The target is a CMP/dCMP-type deaminase domain-containing protein from green plants, possibly a single domain of it, with the sequence: MAWRLAVVGITFFLLAKQLALNFKKKRAESDEDEDVVDYNFLTVAAKEADMAMRKEEGGPFGAVIVRDGEIVAQAHNEVLKQKDPTAHAEIVAIQKACKKLGKIELSDCVIYSSCEPCPMSFAAMYLARLPRLVYGAQAEAAHDLGFDSSHIADAIRGTSQFQKTNCTVKRIVHPEVCKVFWKNRTKVRIY

The starting binder is a 126-residue nanobody: QVQLQESGGGLVQAGGSLRLSCAASERTFRFLIMGWFRQGPGKEREFAAAIRWRDGSTYYADSVKGRFTISRDNDKNTVYLQMNSLKPDDTAVYYCAAGPVVRGETTFSESQAFYWGQGTQVTVSS

Folding the sequences together gives this model.
């Protein structure tokens, strides 16, 4: 019965095609919902950035750390409040989240930054094992306000053509420093 | 962009009931807390009731506990406030709001809401 086998084959093909179309539709809807969720948490970061300016605590930068859809920490730039040039929104948020969770890793969290993080803040995210960053404004918006950090790595090595640091850098080979590492090599808690 | 639209307000006699609805224009509910704030004549806006969308946990102001019930319909993106045993003191503009769920907090903070409805008037006559 060759025509019955052909009908079964056509029916299976049509069913498989419909299942693939349904999967593609559900995936597209899930992506749109995630975009809205990310937008909502960026709105929280934007409100924090605004609060930094209103309270005169730092530059207009905010950050939010979220775990399983819930805010663990929200922060803004506190450079002026703390008298601490490293108190960027992302740094403060990481510190708050780690303290609240009693952990030094945030591998199950997402960070939302109102603006593209500077190299220091990105390094902090890397060390905290944050697997996902969502940001709003590009670094150029911060550069236009006078917050330009684009040349930091080149400045350390003395290779920047546009900006040299006023910080001189010197390495000394120091046996007692090396001994500290060797003495403790089996005791170090890796993080 | 999410918009919240209240409906169901109106005039009711003391001891009566009303049901308020708040429809969300988009599916943004997965990580939200949603609820109702109210502002009586000459008073500051105050929290009334909230529901966490994800798990359906409910929270009430002491002044409405036992009389108000908040619920949700996931398919309609709608939150309901069933208001029973209404008192003249319940007269207010009722605002629907939505905001983030904050870990470790059991209430809905007005300052953290990022979506607001336009408000619906509820008037309870003696």
């Amino acid at each position: 019965m060759a025509w019955r086998l052909a009908v079964v084959g056509i029916t299976f093909f049509l069913l498989a095609k419909q299942l693939a179309l349904n999967f593609k539709k559900k995936r597209a809807e899930s992506d749109e919902d995630e975009d809205v969720v990310d937008y909502n948490f960026l709105t929280v970061a934007a409100k924090e950035a605004d609060m930094a300016m209103r309270k005169e605590e730092g530059g207009p930068f905010g950050a939010v750390i979220v775990r399983d859809g819930e805010i663990v920490a929200q922060a803004h730039n506190e450079v002026l409040k703390q008298k601490d040039p490293t108190a960027h929104a992302e740094i403060v948020a990481i510190q708050k989240a780690c303290k609240k969770l009693g952990k030094i890793e945030l591998s199950d969290c997402v960070i939302y930054s109102s603006c593209e993080p500077c190299p220091m803040s990105f390094a902090a995210m890397y060390l905290a094992r944050l697997p996902r960053l969502v940001y709003g404004a590009q670094a150029e918006a911060a550069h236009d306000l006078g917050f330009d950090s684009s040349h930091i790595a080149d400045a350390i090595r003395g290779t920047s053509q546009f900006q040299k640091t006023n910080c001189t850098v010197k390495r000394i080979v120091h046996p007692e420093v090396c001994k500290v590492f060797w003495k403790n090599r089996t005791k170090v808690r890796i993080y | 962009q999410v918009q919240l639209q209240e409906s169901g307000g109106g005039l009711v006699q003391a001891g009566g009931s009303l049901r308020l609805s708040c429809a969300a224009s988009e599916r943004t509910f997965r990580f939200l807390i949603m609820g109702w704030f109210r502002q009586g004549p000459g008073k500051e806006r105050e929290f009334a009731a909230a529901i966490r969308w994800r798990d359906g946990s409910t929270y009430y102001a002491d002044s409405v506990k036992g009389r108000f019930t908040i619920s949700r319909d996931n398919d309609k993106n709608t939150v309901y406030l069933q208001m029973n045993s209404l008192k003249p003191d319940d007269t207010a503009v009722y605002y629907c709001a939505a905001g983030p769920v904050v870990r470790g907090e059991t209430t809905f903070s007005e300052s953290q809401a990022f979506y607001w409805g336009q408000g619906t008037q509820v008037t309870v006559s003696s």

The site combines a helical face of the target (D33, V36, V37, Y39, N40, T43, V44, K47), the strands and loop spanning R67 to Q74, and the helical residues K100 and L101. The nanobody approaches with CDR1, CDR2 and CDR3, and both chains are numbered sequentially rather than by an antibody scheme. All structures and effects on binding described here are computed, not measured.

The first design combines P100→V and R103→P in CDR3, and is predicted to perform far worse than the starting nanobody. Binder P100 originally packs against target V44 and I71, while R103 forms a salt bridge with target E70 and backbone hydrogen bonds with I71 and K100. The variant has no reliable pose. Proline lacks an amide hydrogen and could disrupt the backbone pairing, although the two substitutions cannot be separated.

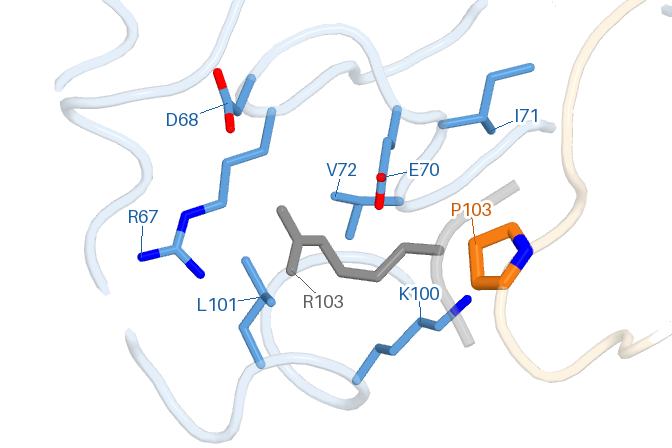
R103→P, laid onto the earlier pose near target R67, E70, I71 and K100, with the old side chain gray, the new one orange and the target blue. The close-ups each come from a single predicted structure, whose polar contacts are dashed; only those that persist from model to model count as bonds in the text.

With F114→Q in CDR3, the direction of predicted binding is downward. The phenylalanine lies against target N40, T43 and V44, and the glutamine variant cannot be placed with confidence. A polar amide probably covers this partly nonpolar helical surface less well.

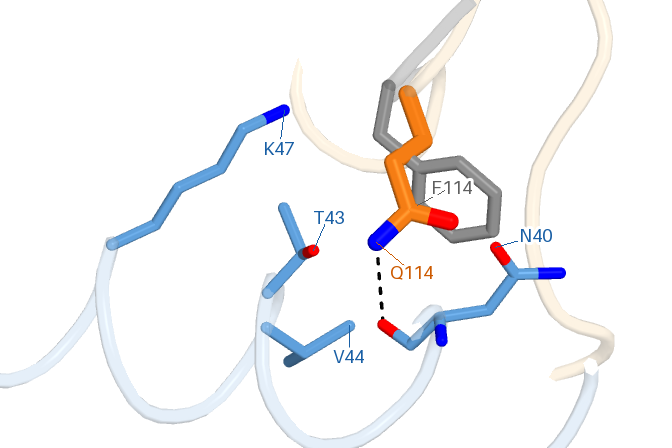
F114→Q beside target N40, T43, V44 and K47.

When T28→W, A113→Y and Y115→F are made together, the modelled interaction is severely undermined. In the starting nanobody, T28 of CDR1 rests on target V36, the backbone of A113 bonds to K47, and Y115 both packs against and hydrogen-bonds to N40. No dependable pose emerges, so crowding by the two new rings and loss of the tyrosine hydroxyl remain only possible causes.

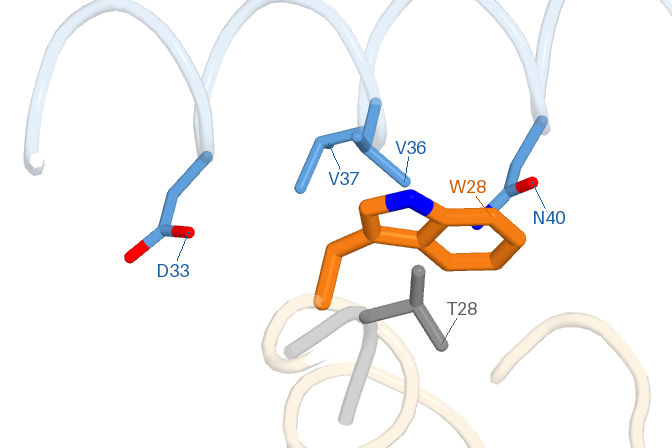
T28→W, laid onto the earlier pose near target D33, V36, V37 and N40.

Predicted binding by the G99→L, R103→L variant surpasses that of the starting nanobody, and it becomes the working design. Binder position 99 has no persistent target contact before or after. L103 keeps the backbone bonds to target I71 and K100 and now packs against K100, giving up the E70 salt bridge but also removing a positive charge near target R67. Relief of that repulsion may help, as may an effect of L99 on the shape of CDR3.

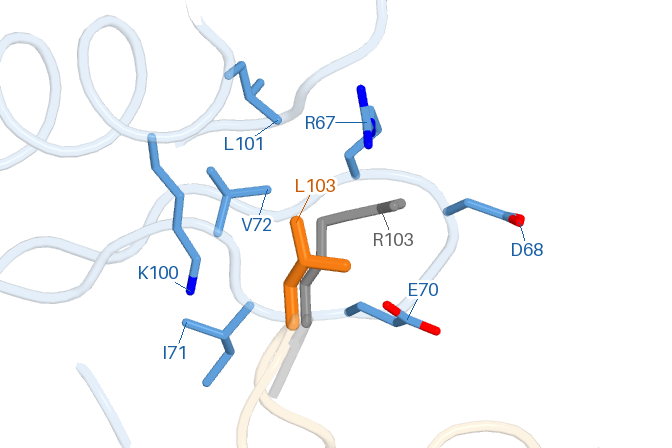
R103→L among target R67, E70, I71, V72 and K100.

Carrying F31→Y in CDR1, the binder is improved in predicted binding, and the substitution is retained. Both rings pack against target V37, D68 and G69, so the contacts do not explain the gain. The hydroxyl may simply suit the polar edge of this patch.

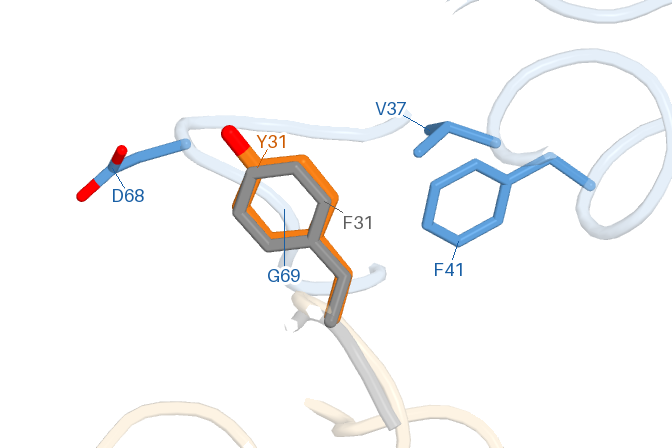
F31→Y near target V37, F41, D68 and G69.

A design with E26→D, Y31→F and F114→P is expected to perform far worse than the working design. It shortens a binder residue lying on target V36, reverses the preceding gain, and replaces the ring covering N40, T43 and V44. Its pose is uncertain. Proline may both uncover the helix and distort CDR3, but its share of the loss is unknown.

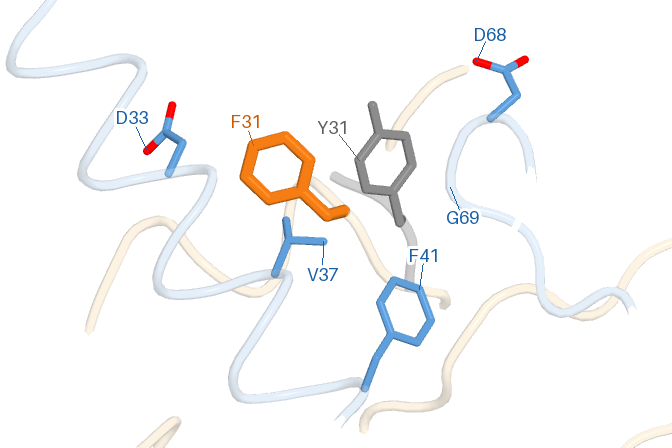
Y31→F near target D33, V37, D68 and G69.

For Y31→N alone, predicted binding moves sharply downward. Asparagine hydrogen-bonds to the backbone of target D68 but gives up the ring's packing on V37, D68 and G69. Although binder V102 gains packing on I71, R54 loses its own bond to the D68 backbone, and T28 and F114 lose contact with target D33 and T43, respectively. One new hydrogen bond appears to be a poor exchange for a broad aromatic surface.

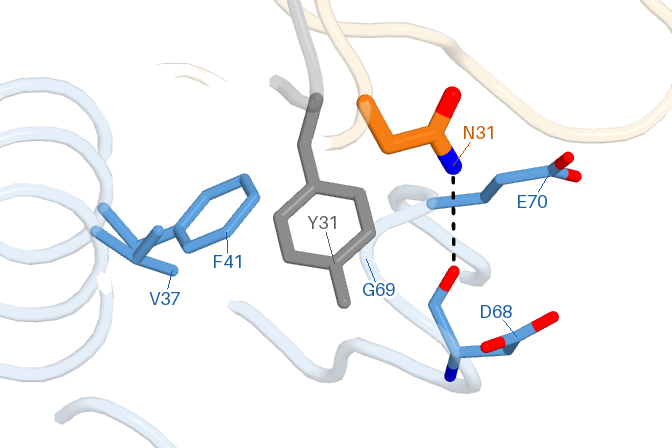
Y31→N near target V37, D68, G69 and E70.

With V101→Y and V102→Y in CDR3, the computed interaction is greatly weakened. Y101 preserves the valine's packing on target E70 and backbone bond with I71. Y102 packs on I71 and Q74 and hydrogen-bonds to Q74, where valine only grazed the surface. Binder L103 also gains contact with E70, while T28 loses D33. These largely richer contacts do not account for the decline; the bulky rings may strain the loop.

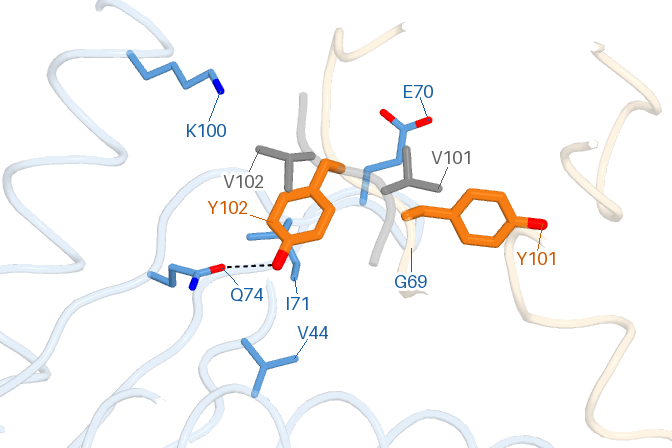
V101→Y and V102→Y near target E70, I71, Q74 and K100.

Predicted binding by the V101→Y, L103→N, Y115→R variant trails far behind that of the working design. Binder V101 and L103 had paired with the backbone of target I71, and Y115 had packed and hydrogen-bonded at N40 and T43. Both parts of the CDR3 footprint are thus altered at once, and with no trustworthy pose the loss cannot be located.

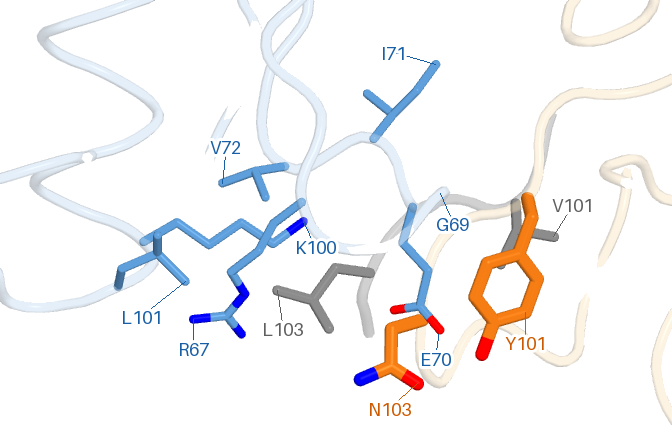
L103→N and V101→Y, laid onto the earlier pose near target E70, I71, V72 and K100.

Carrying Y31→W, R52→Y and Y115→W, the binder is heavily impaired in predicted binding. W31 touches the same target residues as the tyrosine, and V102 gains packing on I71. However, position 52 in CDR2 loses its salt bridge with target E70 and finds no lasting replacement, while W115 keeps only the packing on N40, without hydrogen bonds to N40 or T43. The lost polar contacts are a plausible cause.

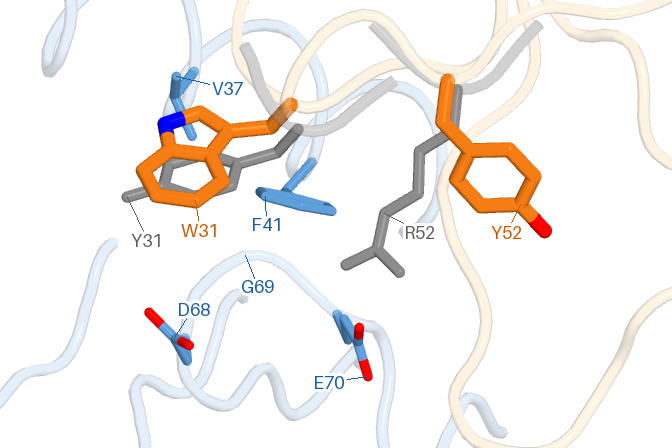
Y31→W and R52→Y near target V37, D68, G69 and E70.

The R27→D, R54→Q, A113→T form is predicted to perform far worse than the working design. Binder R27 had formed salt bridges with target E32 and D33, R54 had engaged both the carboxylate and backbone of D68, and the A113 backbone had bonded to K47. No convincing pose is found. Removing two positive charges and adding a negative one probably suits these acidic surfaces poorly.

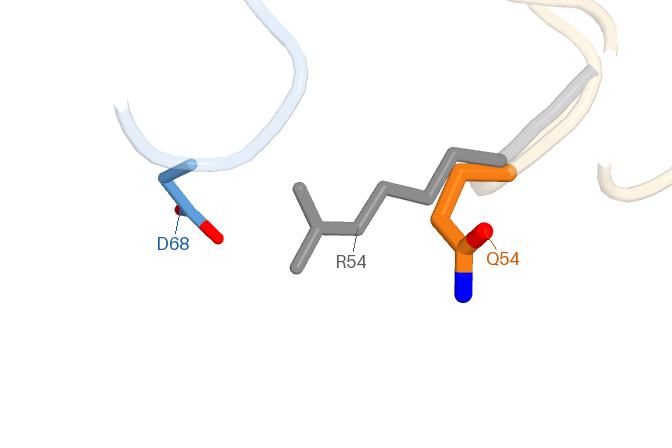
R54→Q, laid onto the earlier pose beside target D68.

With R27→N, R30→K and F114→L, predicted binding moves upward, and all three are carried forward. N27 merely brushes target D33 in place of the arginine's salt bridges, and K30 does not maintain the bridge to E34. L114 packs on N40 and T43 but no longer on V44, while binder V102 and L103 gain packing on target I71 and E70, respectively. Closer seating of CDR3 may be responsible, though no substitution is isolated. The CDR1 salt bridges appear dispensable in this combination.

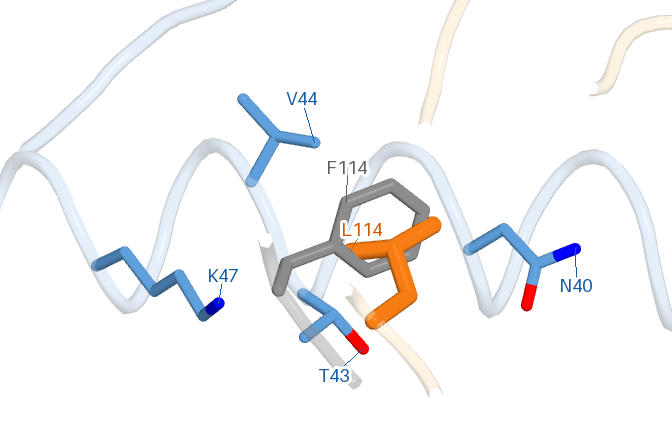
F114→L beside target N40, T43, V44 and K47.

Under T28→N, the modelled interaction is essentially undisturbed, and the working design keeps its threonine. Asparagine preserves the packing on target V36 and adds D33, suggesting that either small polar residue serves here.

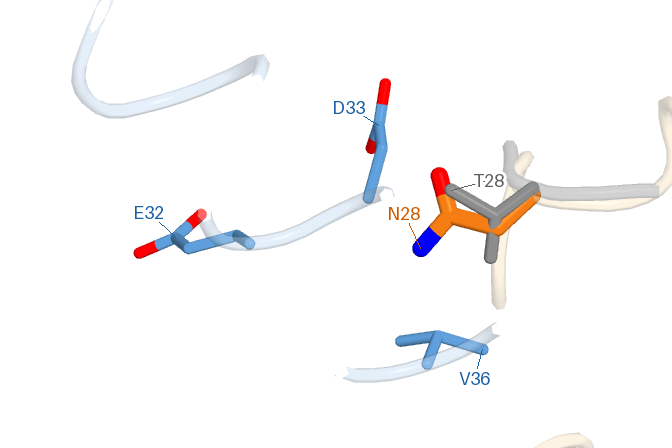
T28→N near target E32, D33 and V36.

Predicted binding by the L114→Q, Y115→W variant trails that of the working design. Q114 trades packing on target N40 and T43 for V44 and a backbone bond to K47. W115 packs on N40 and T43 but loses the hydrogen bond to N40. Binder T28 gains a hydrogen bond to D33, yet T28, P100 and V102 lose their packing on V36, V44 and I71, respectively. The result agrees with the earlier cost of glutamine at 114, although tryptophan may contribute.

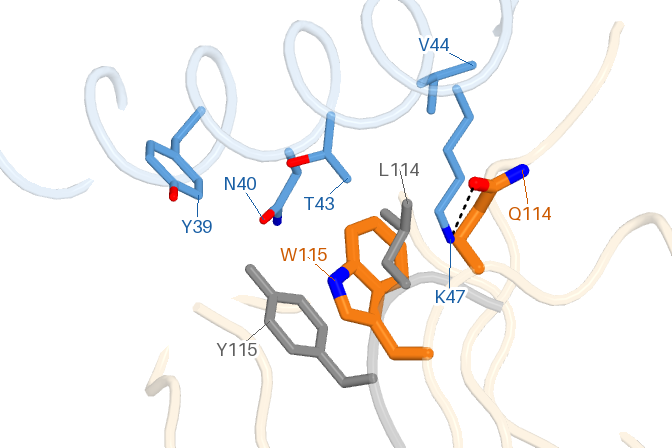
L114→Q and Y115→W beside target N40, T43, V44 and K47.

Carrying Y31→N in this newer background, the binder is impaired in predicted binding. The asparagine makes only glancing contact with target V37 and G69, and binder R54 loses its salt bridge with D68, although L114 gains packing on V44. Both tests of this substitution disturb R54, which suggests that the ring also helps position CDR2 against the target loop.

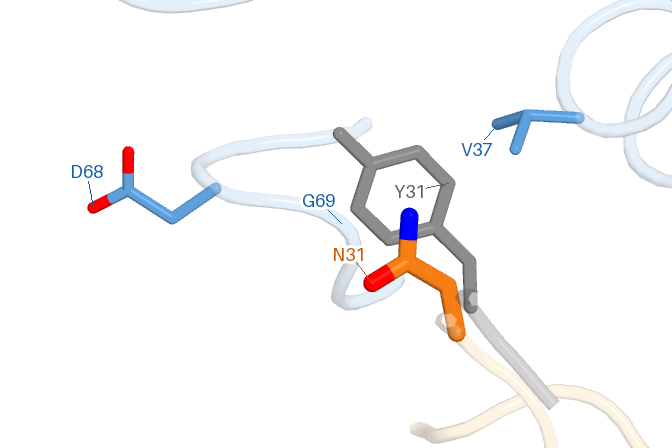
Y31→N near target V37, D68 and G69.

The best design overall carries R27→N, R30→K, F31→Y, G99→L, R103→L and F114→L. It is predicted to bind far better than the starting nanobody, with moderate confidence in the interface. Its sequence is: QVQLQESGGGLVQAGGSLRLSCAASENTFKYLIMGWFRQGPGKEREFAAAIRWRDGSTYYADSVKGRFTISRDNDKNTVYLQMNSLKPDDTAVYYCAALPVVLGETTFSESQALYWGQGTQVTVSS

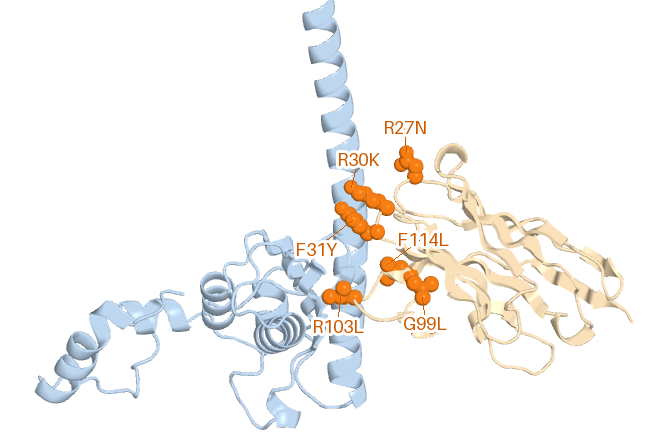
The final complex, with the target pale blue, the binder pale orange and the side chains that differ from the start as orange spheres.

The predictions favor a binder whose CDR3 pairs with the backbone of target I71 through positions 101 and 103, with compact nonpolar residues along the way: P100, V101, V102 and L103. Against target V37, D68 and G69, they favor an aromatic residue at 31, with tyrosine ahead of phenylalanine and asparagine disfavored. On the helix at target N40 and T43, they favor a hydrophobic residue at 114 rather than glutamine, while position 28 accepts threonine or asparagine.

The evidence from combined substitutions is less specific. It supports keeping binder R52 and R54 opposite target E70 and D68, and Y115 hydrogen-bonded to N40, whereas the arginines at 27 and 30 can be given up. It argues against proline at 103 or 114, large rings at 101 and 102, and an acidic residue at 27 facing target E32 and D33.